Side-chain substitutions in a minibinder against an ABM domain-containing protein

The binder covered a surface where helices lay beside the strands of a sheet, on an ABM domain-containing protein from Pseudomonadaceae. Aliphatic and aromatic side chains made up much of this patch, with polar residues among them. All structures and outcomes described here were predicted computationally, and none was tested by experiment.

Target sequence: MQYAEEIHTAIRFAFDPERRQALLEGLAPRLAACLASHQGLLESSLEVGTDGDWLVQRSRWRSPQAAHQALGDGSCGAQLLGEAIWRYGARSVWFE

Starting binder, 90 residues: NNFEKYKSLEEFLFQLGLNVLRFVFEKMPPLQAIEVIVNYARELKKKGKEERVEEVFKFLKELAEKVEDEEDAKEFRKRLEEAIKEIRSQ

The two are predicted to dock like this:
């Protein structure tokens, strides 16, 4: 994978519907703020499942290194993705 | 963290996912964390990603060595062995 190639990430959160509001109102704004604080974020969006039990956060990154800075070891993104599970009760977090 | 070492986008994303699971392990009681991580392996199995399933098993074996409480460590390893048998038989 080349150093400066733009990449896309899609992060799927699966959860019971009772957790939906906490994830949308608690986790999602915190994650958006974390990702937006990184210079390499070019575009992002949040897709909310019509069934009420999933979310997909999509991002376009300037480079793989930019995505790693935001989502890799030691990052606020990695912490928040973990919090999706242990704090907000999501069943799973997937990089698609 | 030399990014050039990743051969593909899929490998990169898989490693990001493992890093999230490491964080889950650090913040949850070990016996709860293993259930989250085993479920991750089950989903990989459903997707036909046999090599990634085995990588998650290796990851769990490494985490077992970091479980501080001796009784939890024994139970963690027992559940890991049971999960490996279950998932490989699917």
């Amino acid at each position: 994978m080349q150093y400066a190639e733009e990449i896309h990430t899609a992060i799927r959160f699966a959860f019971d519907p009772e957790r939906r509001q906490a994830l949308l109102e608690g986790l999602a704004p915190r994650l958006a703020a974390c990702l937006a604080s990184h210079q390499g974020l070019l575009e992002s969006s949040l897709e909310v499942g019509t069934d009420g039990d999933w979310l997909v956060q999509r991002s376009r990154w300037r480079s793989p290194q930019a995505a790693h800075q935001a989502l890799g070891d030691g990052s606020c993104g990695a912490q928040l993705l973990g919090e999706a599970i242990w704090r907000y009760g999501a069943r799973s977090v997937w990089f698609e | 963290n030399n990014f050039e070492k990743y051969k593909s986008l899929e490998e990169f994303l898989f490693q990001l996912g493992l890093n999230v699971l490491r964080f889950v392990f650090e913040k949850m009681p070990p016996l709860q964390a293993i259930e989250v991580i085993v479920n991750y392996a089950r989903e990989l199995k459903k997707k036909g990603k046999e090599e990634r399933v085995e990588e998650v098993f290796k990851f769990l074996k490494e985490l077992a060595e970091k479980v501080e409480d001796e009784e939890d460590a024994k139970e963690f390893r027992k559940r890991l062995e049971e999960a490996i048998k279950e998932i490989r038989s699917q």

At the start, the binder's first helix ran across target M1, H68, L71, F95, L81, I85 and W86, while its second helix met target I85 and W94. Each mutant was made from the best design so far, called the reference, and compared with it.

1. F12I, K27L and Y40F together made predicted binding far weaker. In the binder's first helix, F12 had rested against target M1, A67 and H68, and K27 against target W86; in the second, Y40 had met target W94. The mutant could not be placed reliably on the target, and no single substitution could be blamed. The starting design remained the reference.

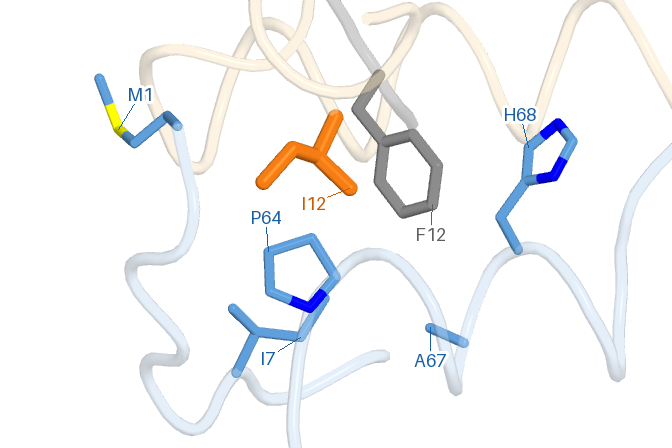
Binder F12I beside target M1, I7, P64, A67 and H68, with the old side chain gray, the new one orange and target residues blue. Here and below, any dashes link polar atoms that lie close in one sampled model; the discussion ignores those that don't recur across predictions.

2. With L9E and L16F, both in the first helix, the mutant ranked far lower and was dropped. Binder L9 had touched target M1, and L16 had sat against target L71 and F95. No dependable complex emerged. Either a charge at a nonpolar contact or a bulky ring in place of leucine could have disturbed the fit.

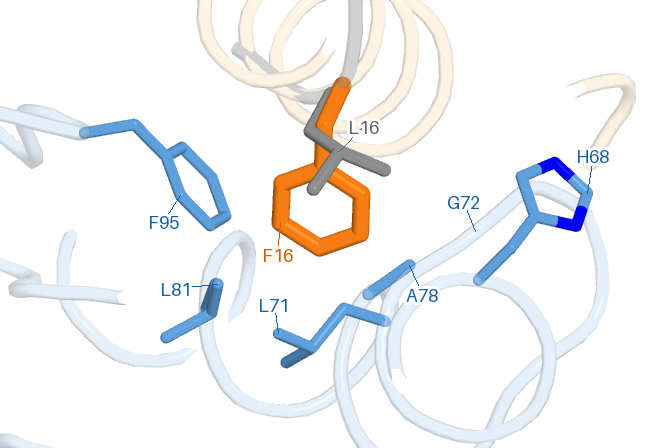
Binder L16F, overlaid on the earlier design's pose, near target L71, A78, L81 and F95.

3. F12A alone left the binder far less likely to bind, by the model, and was rejected. A methyl group replaced the side chain that had covered target M1, A67 and H68, and the binder's placement became uncertain. This suggested that position 12 needed enough nonpolar bulk to reach the target helix.

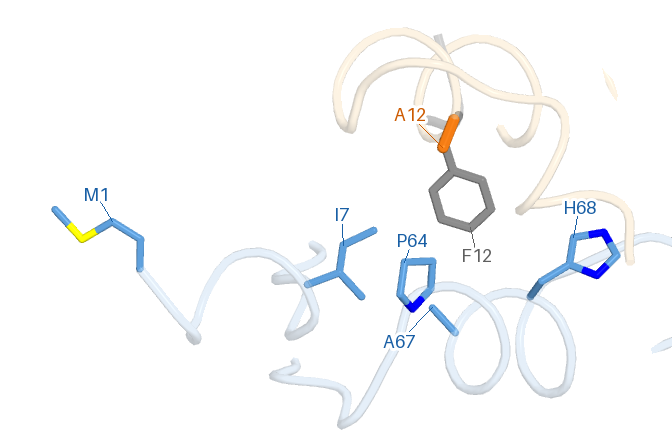
Binder F12A with target M1, I7, P64, A67 and H68.

4. N39I, in the second helix, left predicted binding about the same and was not kept. The asparagine had no consistent partner, and the isoleucine only grazed target R91, probably burying too little surface to matter.

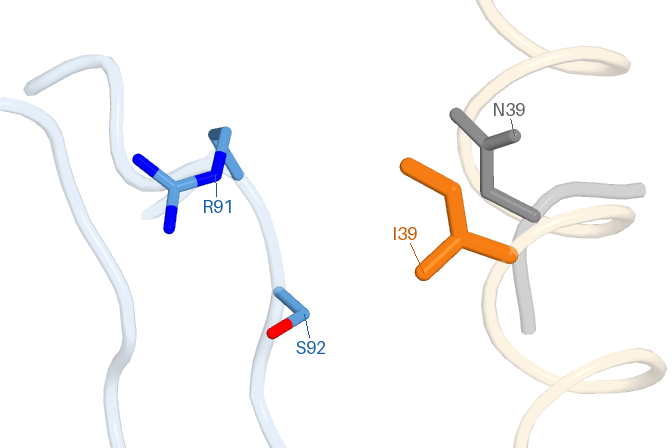
Binder N39I next to target R91 and S92.

5. The mutant carrying Y6I, G17V and E43F was expected to be a far weaker binder and was discarded. Binder loop residue Y6 had brushed target M1, first-helix G17 had brushed target F95, and second-helix E43 had lain against target W94. With no trustworthy structure for the mutant complex, the contacts could not identify the cause.

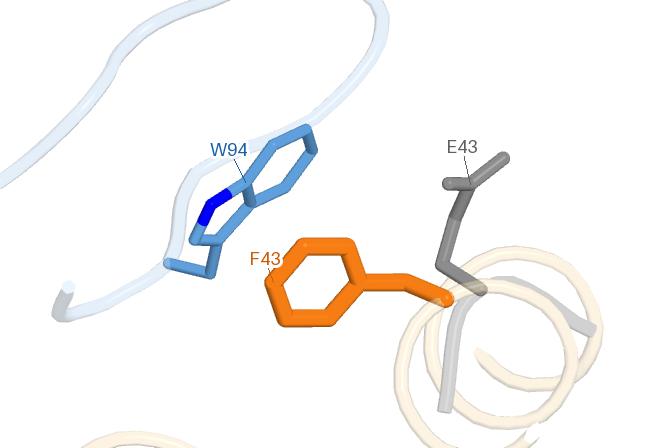
Binder E43F beside target W94.

6. M28L with Y40L ranked lower, so the reference stood. Binder L28, in the loop after the first helix, still met target W86, and L40 still met target W94, but binder L44 and K47 lost their contacts with W94. The tyrosine ring may have helped seat the second helix on that tryptophan, although M28L could also have contributed.

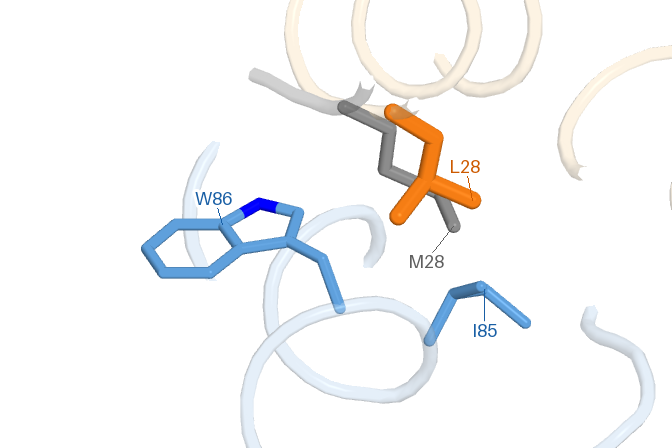
Binder M28L near target I85 and W86.

7. Predicted binding was far weaker with L13E and K27Y, and neither was retained. In the first helix, binder L13 had leaned on target F95 and K27 on target W86; the mutant had no reliable bound arrangement. A carboxylate is costly to strip of water beside an aromatic ring, which offered one explanation, but the tyrosine's effect could not be separated.

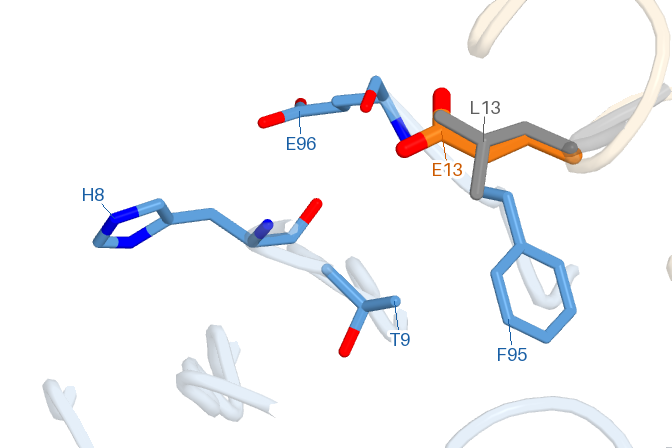
Binder L13E, overlaid on the earlier design's pose, with target H8, T9, F95 and E96.

8. N1A ranked about level with the reference and was left behind. Neither side chain at the binder's N-terminus made lasting contact with the target.

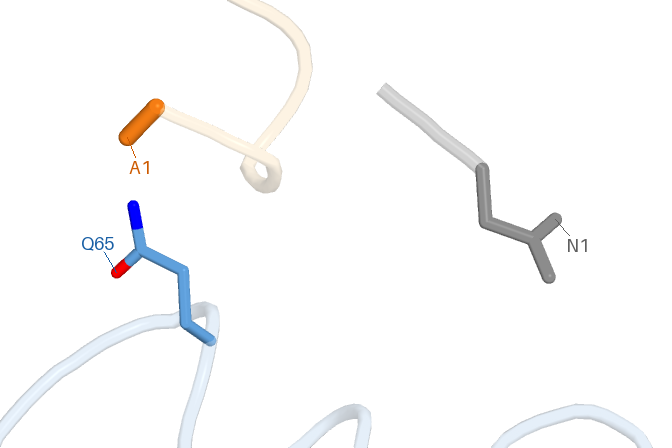
Binder N1A and target Q65, with the old binder overlaid on the new pose.

9. L13F made predicted binding stronger, and this mutant became the reference. Binder F13 kept the leucine's contact with target F95 and also reached target T9. The larger, flat side chain probably covered more of this part of the sheet.

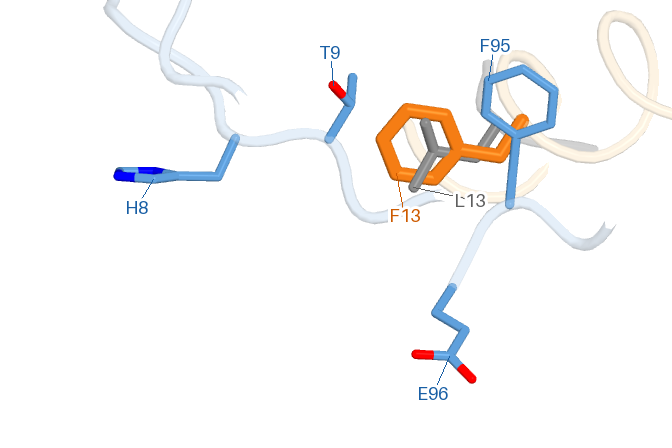
Binder L13F among target H8, T9, F95 and E96.

10. L16F paired with V24A ranked far lower and was rejected. Binder F16 added target A78 and L81 to its partners L71 and F95, while A24, further along the first helix, still touched target I85. Binder F13, V20 and M28 gained contacts with target E96, F95 and I85, respectively, and binder N19 lost target D73. These mostly added contacts did not explain the drop. Both mutants containing L16F fared badly, though neither isolated it.

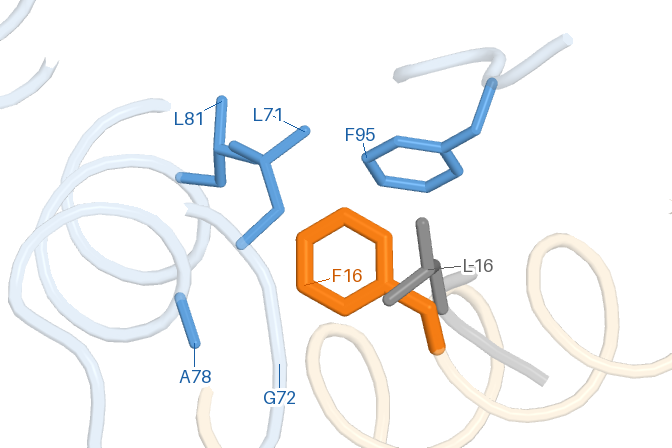
Binder L16F with target L71, G72, A78, L81 and F95.

11. By the model, K27G was less likely to bind, so the lysine stayed. Glycine kept only a glancing contact with target W86, and a new hydrogen bond from binder N19 to the backbone of target G72 did not compensate. Lysine's methylene chain had probably shielded the indole ring, and glycine may also have loosened the end of the helix.

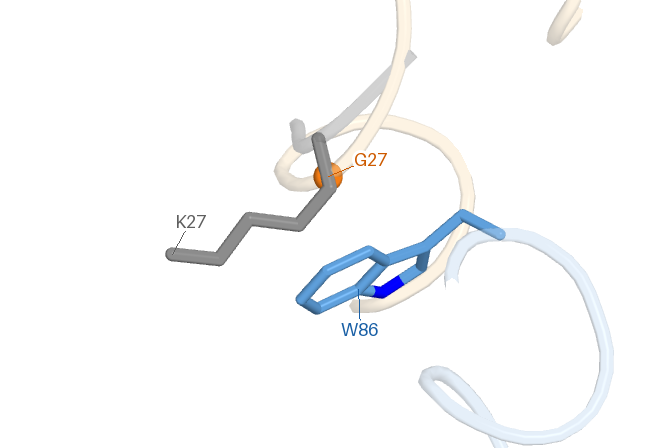
Binder K27G beside target W86.

12. F13K and G17T together were expected to give a stronger binder, and both entered the reference. Binder K13 gave up target T9 but kept F95, lay against E96, and hydrogen-bonded to the target backbone at H8 and E96. Where G17 had only skimmed target F95, T17 hydrogen-bonded to its backbone and touched target W94. Elsewhere, binder M28 reached target I85, and V36 gained a contact and a backbone hydrogen bond with target S92, while binder L44 and K47 left target W94. Satisfying exposed backbone groups in and beside the strands plausibly explained the gain, which belonged to the pair.

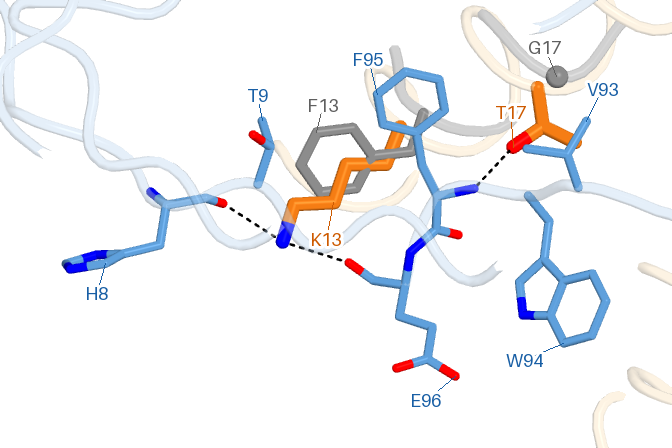
Binder F13K and G17T along target H8, T9, V93, W94, F95 and E96.

13. The combination of F12M, K27R and N39Y ranked higher and was carried forward. Binder F12 had by then been touching target I7, A67 and H68; M12 met P64 and H68. Binder R27 preserved the contact with target W86. Binder N39 had been hydrogen-bonded to the backbone of target R91, whereas Y39 spread across target A14, R91, S92 and W94. Binder Y6 also settled against target H68 and hydrogen-bonded to it. The new ring's broad coverage and methionine's flexible length may both have helped, but no substitution was tested alone.

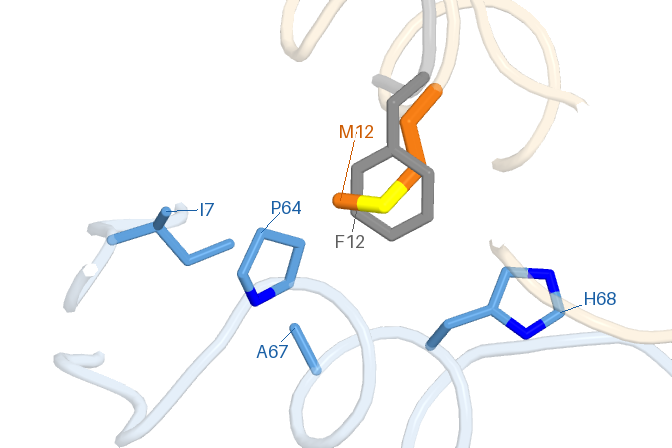
Binder F12M near target I7, P64, A67 and H68.

14. N1H, E4L and K47H left predicted binding essentially unchanged and were not adopted. Binder position 1 stayed free of the target, while loop position 4, previously unengaged, met target P64, Q65 and H68. Binder L9 also gained target P64. In exchange, the salt bridge from binder K47 to target E96 disappeared, as did binder K13's hydrogen bond to E96 and binder L16's contact with target L71. Gains and losses may have cancelled.

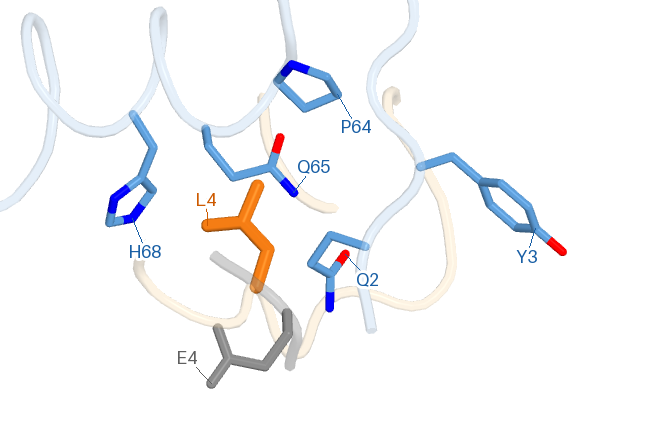
Binder E4L with target Q2, Y3, P64, Q65 and H68.

15. With L9I, N19V and F23I, the mutant was about as likely to bind as the reference, by the model, and did not replace it. Binder I9 kept target I7 and traded M1 for P64, V19 stayed on target D73, and position 23 moved from target Q79 and G82 to A78 and W86. These first-helix positions seemed to tolerate alternative packing.

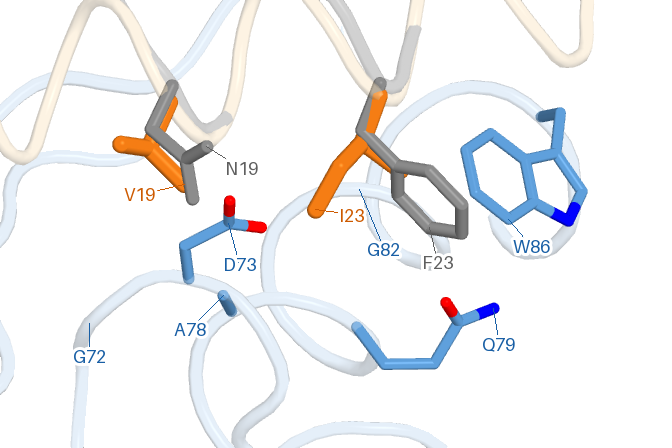
Binder F23I and N19V near target D73, A78, Q79, G82 and W86.

16. E4S made no appreciable difference to the ranking and was set aside. Neither glutamate nor serine in this binder loop held a steady partner on the target.

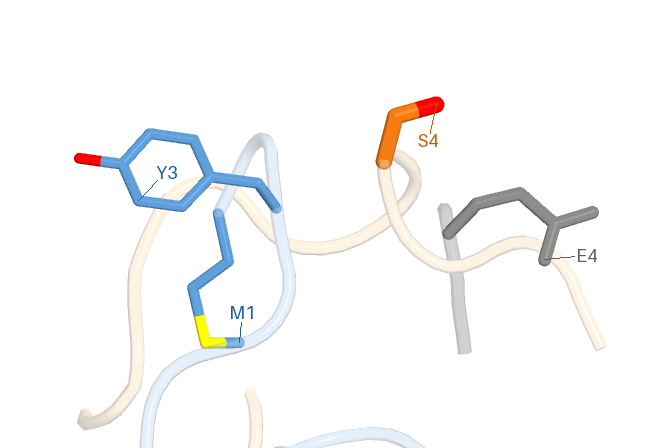
Binder E4S with target M1 and Y3.

17. F23M, Y39I and K47R were expected to bind about as well as the reference, which was retained. Binder M23 kept target Q79 and exchanged G82 for A78 and W86. Binder I39 held target R91 and S92 but lost A14 and W94. Binder R47 maintained the salt bridge to target E96 but approached the positive target R12, while binder E43 came near the negative target E96. The contacts did not show why these apparent costs mattered so little, and the result cautioned against crediting Y39 alone for the gain in mutant 13.

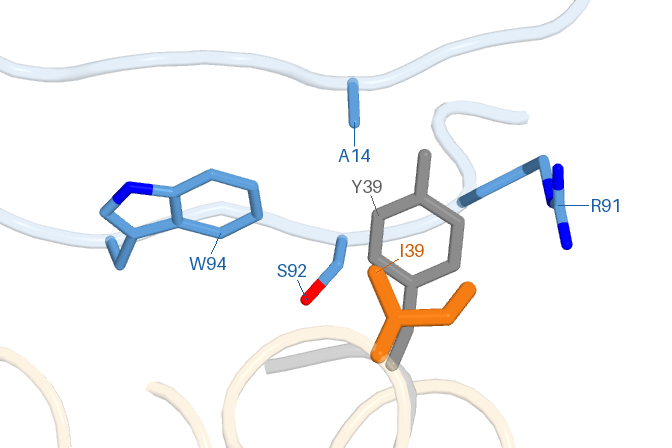
Binder Y39I beside target A14, R91, S92 and W94.

The best design overall was mutant 13, which differed from the start by F12M, L13K, G17T, K27R and N39Y. It ranked far higher than the starting binder, and its interface was predicted with confidence.

Final sequence: NNFEKYKSLEEMKFQLTLNVLRFVFERMPPLQAIEVIVYYARELKKKGKEERVEEVFKFLKELAEKVEDEEDAKEFRKRLEEAIKEIRSQ

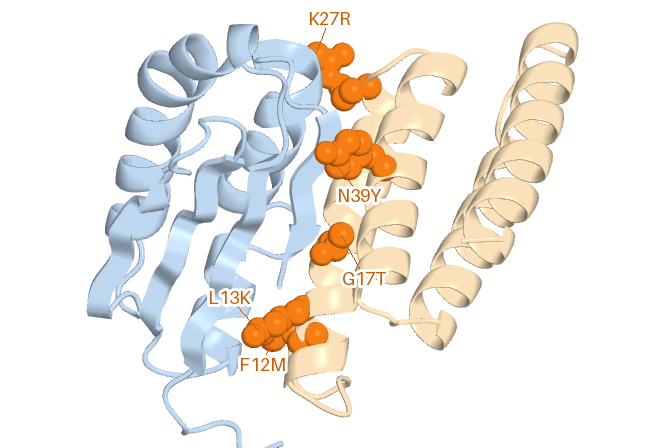
The whole final complex, with the target pale blue, the binder pale orange and side chains that differ from the start as orange spheres.

Against the target's helices, the predictions favored a largely nonpolar binder face. Position 12 suited phenylalanine or methionine beside target H68, which binder F3 and Y6 also engaged. Binder L16, V20 and V24 covered target L71, L81 and I85, and long side chains, lysine or arginine at 27 and methionine at 28, covered target W86.

Along the target's strands, the predictions favored packing combined with hydrogen bonds to the backbone, supplied by binder K13 and T17 together and by V36. Binder Y39 and Y40 lay against target W94, although isoleucine was tolerated at 39. Binder K47 paired with target E96, but a mutant lacking that bridge ranked similarly.

The predictions disfavored trimming binder position 12 to alanine or 27 to glycine. Phenylalanine at 16, glutamate at 9 or 13, and replacement of Y40 also looked risky, although each appeared only alongside other substitutions. Changes at binder positions 1, 4, 19 and 23 offered little, and extra contacts alone did not ensure stronger predicted binding.